User: A tryptophan on a helix of bacterial L-rhamnose mutarotase marks the site for this 66-residue minibinder.

The target sequence is: MDSLRSGTRRGWALISLRKRPGRTCLRAMKTFSNKNNYERTTIMIRRAFTMRLKPGALAEYTRNHNEIWPELVEEIERSGIATITTFEQDPVLFLFSEITDEAAWDRLWHSEIHDRWAEVMGPFMEFREDGLVDFGELREIFRCETRAGEKG

The starting binder is: MEEILERLRKMSRKERRRLARRLLRRYVDRRYPGMSPEEKEREAEELYLQQAPFGPDFLANLLLAQ

How do they fit together?

Model: Every structure and outcome here comes from computed predictions, with nothing measured in an assay. The target's Trp109 lies against the binder's Pro53. Nearby, the acidic target residues Asp115 and Glu119 meet binder Arg13 and Pro56, respectively. A target loop running from Phe127 to Val133 touches binder residues including Tyr27, Asp57, Asn61 and Ala65. Each step is compared with the best design so far.

User: What happens with Y27I in helix 2 and P53S in a loop?

Model: The pair is predicted to be harmful, so neither is kept. Binder Tyr27 hydrogen-bonds to target Asp130 and rests against it and Leu132, while Pro53 touches target Trp109. Isoleucine cannot make that hydrogen bond, and serine loosens the backbone. However, the variant has no reliable placement on the target, and the blame cannot be divided.

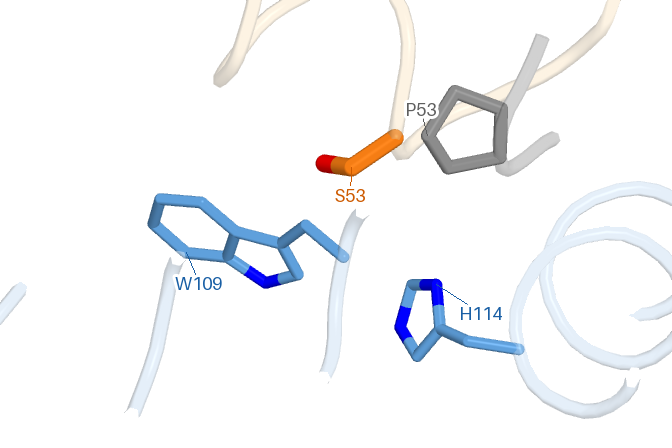
P53S is shown near target Trp109 and His114, with the old side chain gray, the new one orange and target residues blue. Here and below, any dashes link polar atoms that lie close in one sampled model; only those that persist from model to model count as bonds in the text.

User: What about Y32F, in a loop?

Model: This is predicted to be harmless, but it gains nothing and Tyr32 stays. Neither ring keeps steady contact with the target, so the hydroxyl presumably has no interface job to lose.

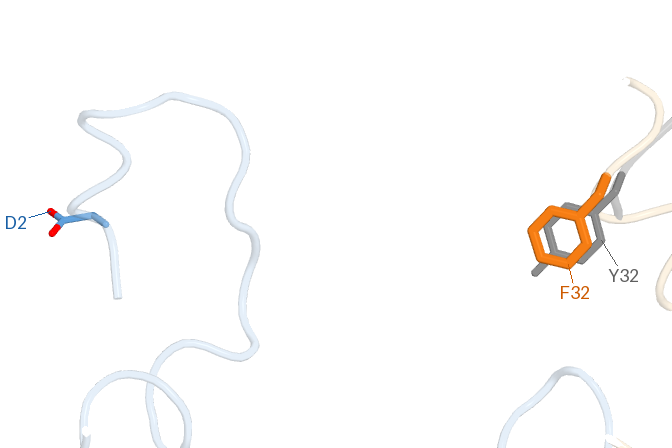
Y32F is shown with target Asp2.

User: And Y48N, in helix 3?

Model: The prediction is neutral, and the mutation is not adopted. Binder Tyr48 only grazes target His110, and the smaller asparagine finds no lasting partner. The binder shifts, with its Arg16 and Arg17 forming salt bridges to target Glu119 and Asp115, respectively, yet there is no net benefit.

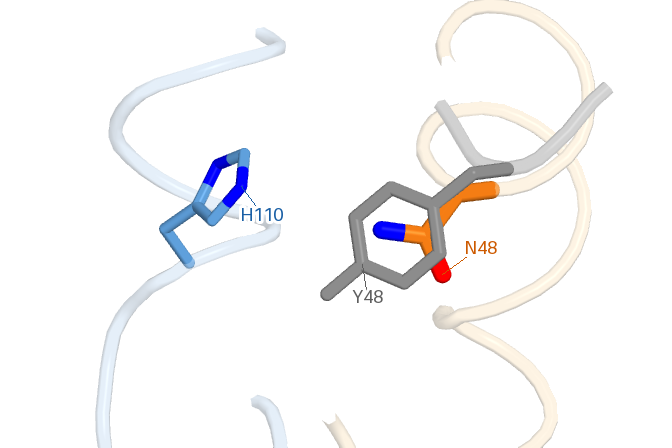
Y48N appears beside target His110.

User: How does R42F fare, in the same helix?

Model: It is predicted to be harmless, with no gain, so Arg42 remains. A charged side chain becomes a hydrophobic ring, but neither engages the target consistently.

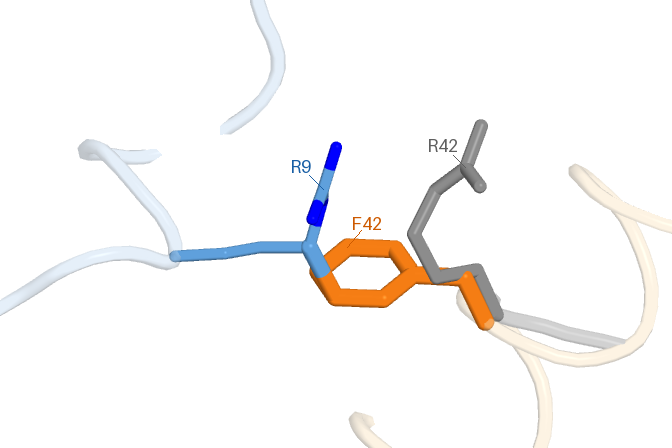
R42F is drawn with target Arg9.

User: What does N61D do in helix 4?

Model: It is predicted to be harmful and is dropped. Binder Asn61 lies against target Phe127 and Gly131, whereas aspartate keeps only Phe127. Binder Asp57 also loses Phe127, although Arg16 gains a salt bridge to target Asp115. The shape hardly changes, so the likely trouble is a negative charge near a loop that already carries the target's Glu129 and Asp130.

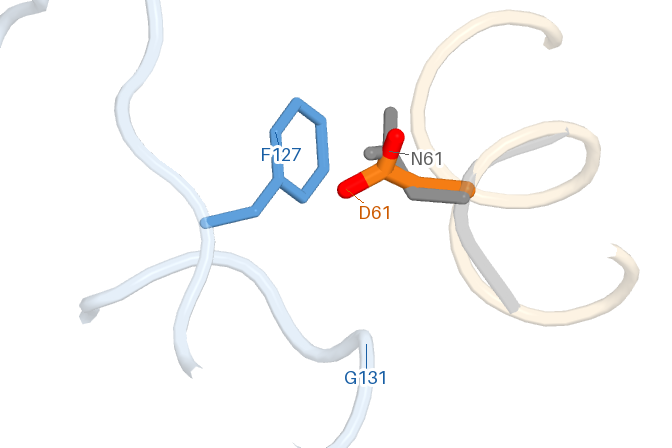
N61D is shown against target Phe127 and Gly131.

User: What about R31Q, in helix 2?

Model: No real change is predicted, and the starting design stands. Neither arginine nor glutamine has a steady target partner here, which suggests that the positive charge contributes little.

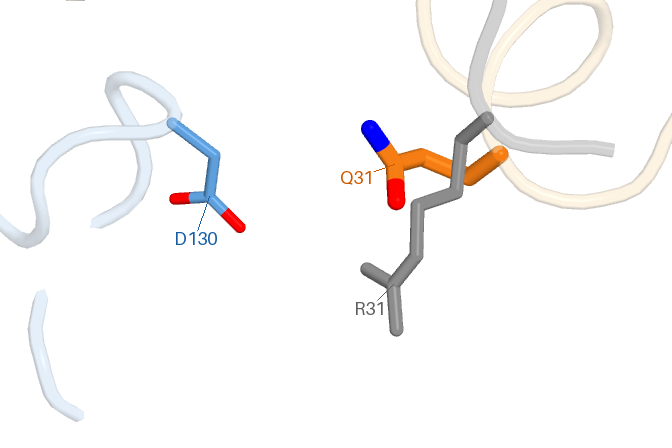
R31Q appears with target Asp130.

User: And P56R, in helix 4?

Model: It is predicted to be harmless but no better, so it is left out. Binder Pro56 rests on target Glu119. Arginine keeps that contact and adds a salt bridge and a backbone hydrogen bond. Meanwhile, binder Asp57 ends up close to the same glutamate, and their repulsion may cancel the gain.

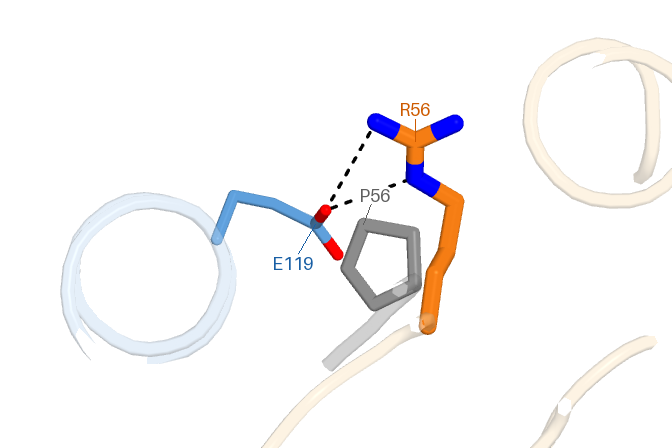
P56R is drawn beside target Glu119.

User: What if R31D in helix 2 is combined with A65D in helix 4?

Model: Together they are predicted to be harmful, and both are discarded. Binder Arg31 has no steady partner, while Ala65 sits against target Asp130. The variant cannot be placed with confidence, so its contacts are unknown. Repulsion from Asp130 is plausible, but neither mutation can be singled out.

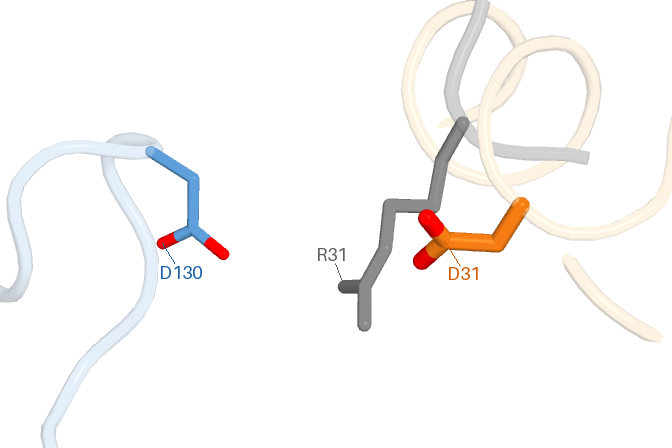
R31D is shown with target Asp130, the variant laid onto the earlier design's pose.

User: How about R42W, in helix 3?

Model: A neutral result is predicted, and Arg42 stays. Where arginine has no steady contact, tryptophan touches target Ser16 and Arg20 as the binder shifts. These contacts lie outside the main site and apparently add little.

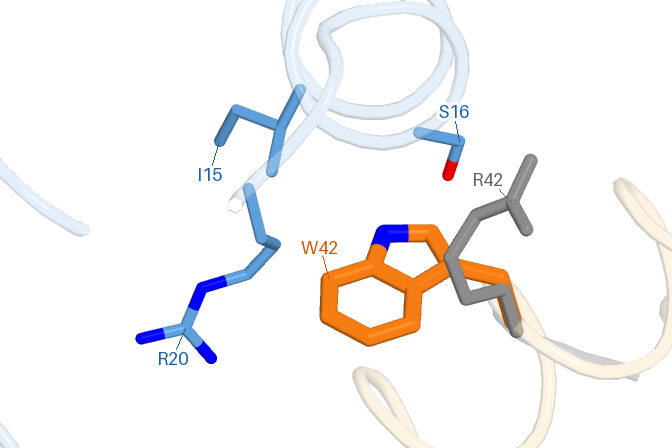
R42W appears with target Ile15, Ser16 and Arg20, the old binder laid onto the new pose.

User: What comes of L49R in helix 3 with N61H in helix 4?

Model: The pair is predicted to be helpful, and both enter the best design so far. Binder Leu49 only brushes target Asp106, Trp109 and His110. Its replacement lands near target Arg9, a like charge that would ordinarily be unfavorable. His61 keeps asparagine's contacts with target Phe127 and Gly131, offering a ring without aspartate's negative charge. The contacts do not clearly explain the gain, and neither mutation can take sole credit.

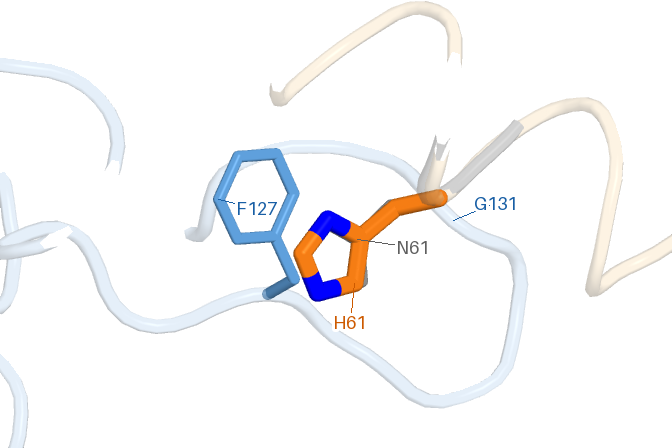
N61H is shown against target Phe127 and Gly131.

User: What does A65L do in helix 4?

Model: This mutation is predicted to be harmful, so Ala65 stays. Alanine fits against target Asp130, but leucine merely skims Glu129, Asp130 and Gly131. Binder Asp57 also loses target Phe127. A bulky hydrophobic group probably keeps the helix from settling against this polar turn.

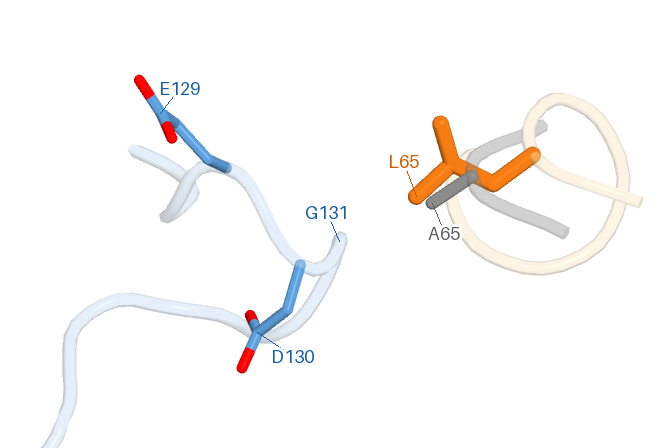
A65L is drawn with target Glu129, Asp130 and Gly131.

User: And F58L, in that same helix?

Model: It is predicted to be helpful and is carried forward. Binder Phe58 makes only glancing contact with target Phe127, Gly131 and Leu132, whereas leucine nestles against Phe127 and Leu132. Binder Leu62 now reaches target Gly131, and Arg16 forms a salt bridge with target Glu119. The smaller, more flexible side chain seems to let the helix sit closer while still covering hydrophobic surface.

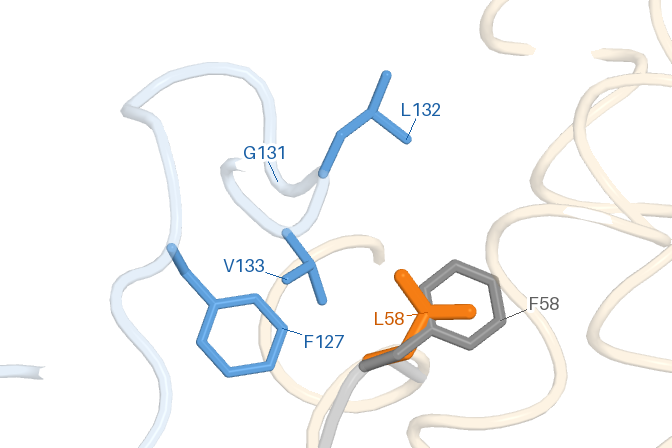
F58L appears with target Phe127, Gly131, Leu132 and Val133.

User: What about Y27F in helix 2 with G55Y in a loop?

Model: These are predicted to be very harmful together, and neither is kept. Binder Phe27 still lies against target Asp130 and Leu132, but lacks tyrosine's hydrogen bond to Asp130. Gly55 grazes target Ala118, and the much larger tyrosine only brushes Asp115 and Ala118. The lost hydrogen bond, a strained loop or both could be responsible.

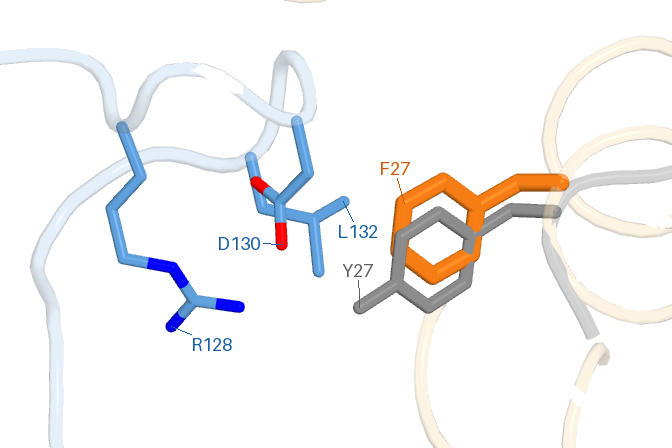
Y27F is shown with target Arg128, Asp130 and Leu132.

User: How does P53G fare, in that loop?

Model: The mutation is predicted to be helpful and joins the best design so far. Proline rests on target Trp109, while glycine only skims it, His114, Asp115 and Ala118. Binder Ala52 takes over against Trp109, Arg17 hydrogen-bonds to that tryptophan's backbone, and Tyr48 makes a backbone hydrogen bond with target His110. In exchange, binder Gln50 loses target Phe135, and Gln51 loses Leu132 and its hydrogen bond to Val133. Glycine's flexibility probably lets its neighbors settle around the tryptophan.

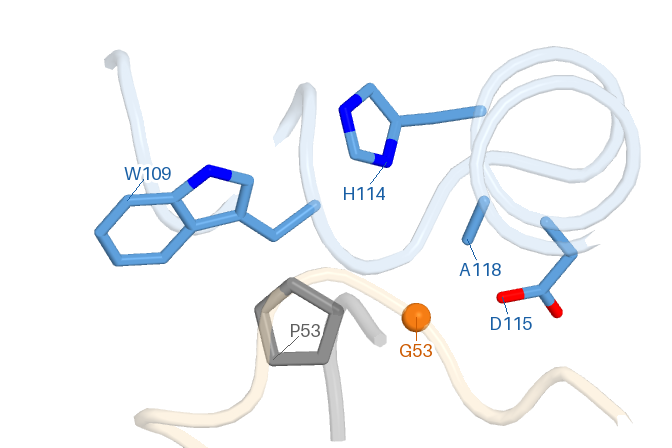
P53G is drawn with target Trp109, His114, Asp115 and Ala118.

User: What happens with D57Y, in helix 4?

Model: It is predicted to be very harmful, so Asp57 remains. Aspartate sits against target Gly122, Pro123 and Phe127. Tyrosine touches these and Glu119 too, but the binder moves. Its Arg13 stops resting on target Asp115, Arg16 loses its salt bridge to Glu119, and Arg17 loses its hydrogen bond to Trp109. New contacts, including binder Arg9 with target Glu119, do not compensate. Aspartate may be needed to hold the helix in position.

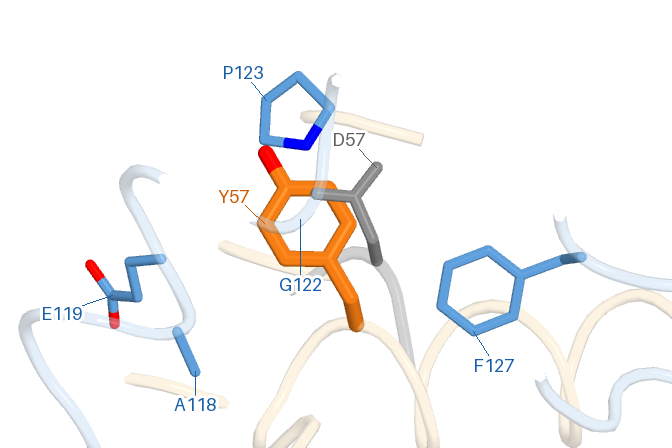
D57Y appears with target Ala118, Glu119, Gly122, Pro123 and Phe127.

User: And P56V, next door?

Model: A harmful effect is predicted, and Pro56 stays. Valine makes only faint contact with target Glu119, where proline sits firmly. The binder shifts, regaining target Phe135 and Leu132 but losing the salt bridges from its Arg16 and Arg17, along with Arg17's hydrogen bond to target Trp109. Since arginine was tolerated here on the starting design, keeping contact with Glu119 may matter more than proline itself.

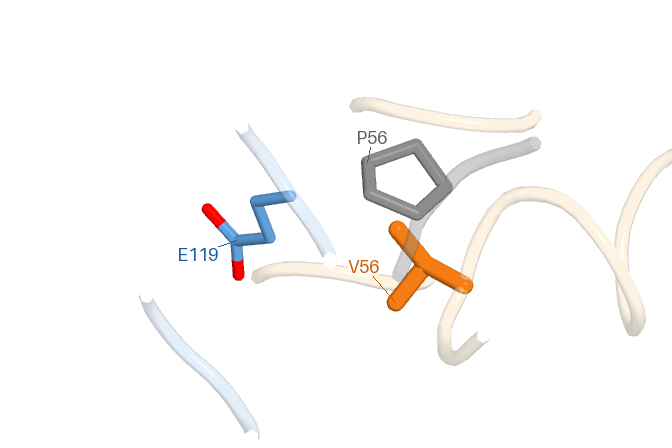
P56V is shown beside target Glu119.

User: What about D57V, in helix 4?

Model: This is predicted to be very harmful and is dropped. Valine touches target Glu119 and Phe127 but gives up aspartate's contacts with Gly122 and Pro123. The binder shifts, and its Arg13, Arg16 and Arg17 suffer the same losses as with tyrosine, despite new salt bridges elsewhere. Both a large and a small replacement fare badly, so aspartate's particular shape and polarity probably matter, beyond size alone.

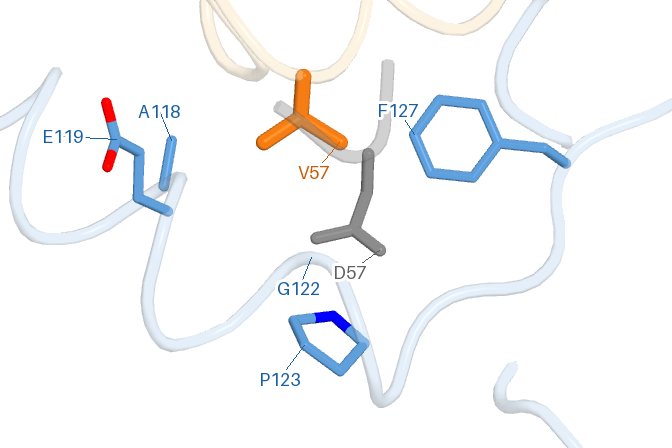
D57V is drawn with target Ala118, Glu119, Gly122, Pro123 and Phe127.

User: Which design comes out best, and what does this target want?

Model: The best design carries L49R, P53G, F58L and N61H, and its predicted interface is confident and far better than the starting one.

Its sequence is: MEEILERLRKMSRKERRRLARRLLRRYVDRRYPGMSPEEKEREAEELYRQQAGFGPDLLAHLLLAQ

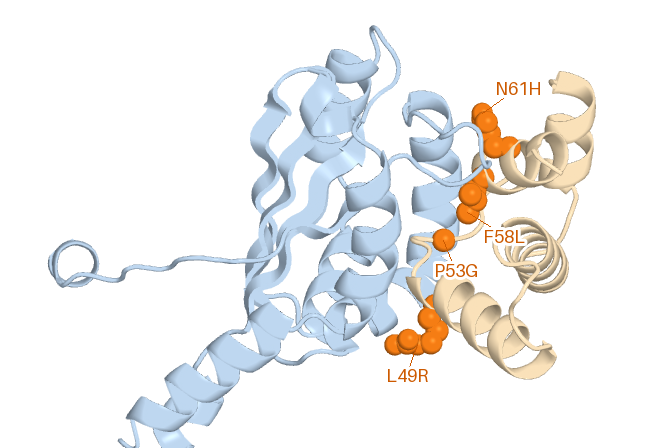
The whole final complex is shown with the target pale blue, the binder pale orange and the side chains that differ from the start as orange spheres.

The predictions favor positive charge facing the target's acidic residues. Binder Arg13 and Arg17 pair with target Asp115, Arg16 with Glu119, and, in the final complex, Arg49 with Asp106. They also favor a flexible glycine at binder position 53, with Ala52 against target Trp109 and Tyr48 against His110.

Along binder helix 4, the preference is for a close fit. Pro56 meets target Glu119, and Asp57 lies over target Gly122, Pro123 and Phe127. A modest hydrophobic leucine at 58 and a histidine at 61 also cover target Phe127, while a small alanine at 65 suits target Asp130. Binder Tyr27 hydrogen-bonds to that aspartate and looks worth keeping, although it was never changed alone.

The predictions argue against aspartate at binder position 61, leucine at 65, valine at 56, and tyrosine or valine at 57. The substitutions tried singly at binder positions 31, 32 and 42, which start without steady target contact, offer no predicted gain.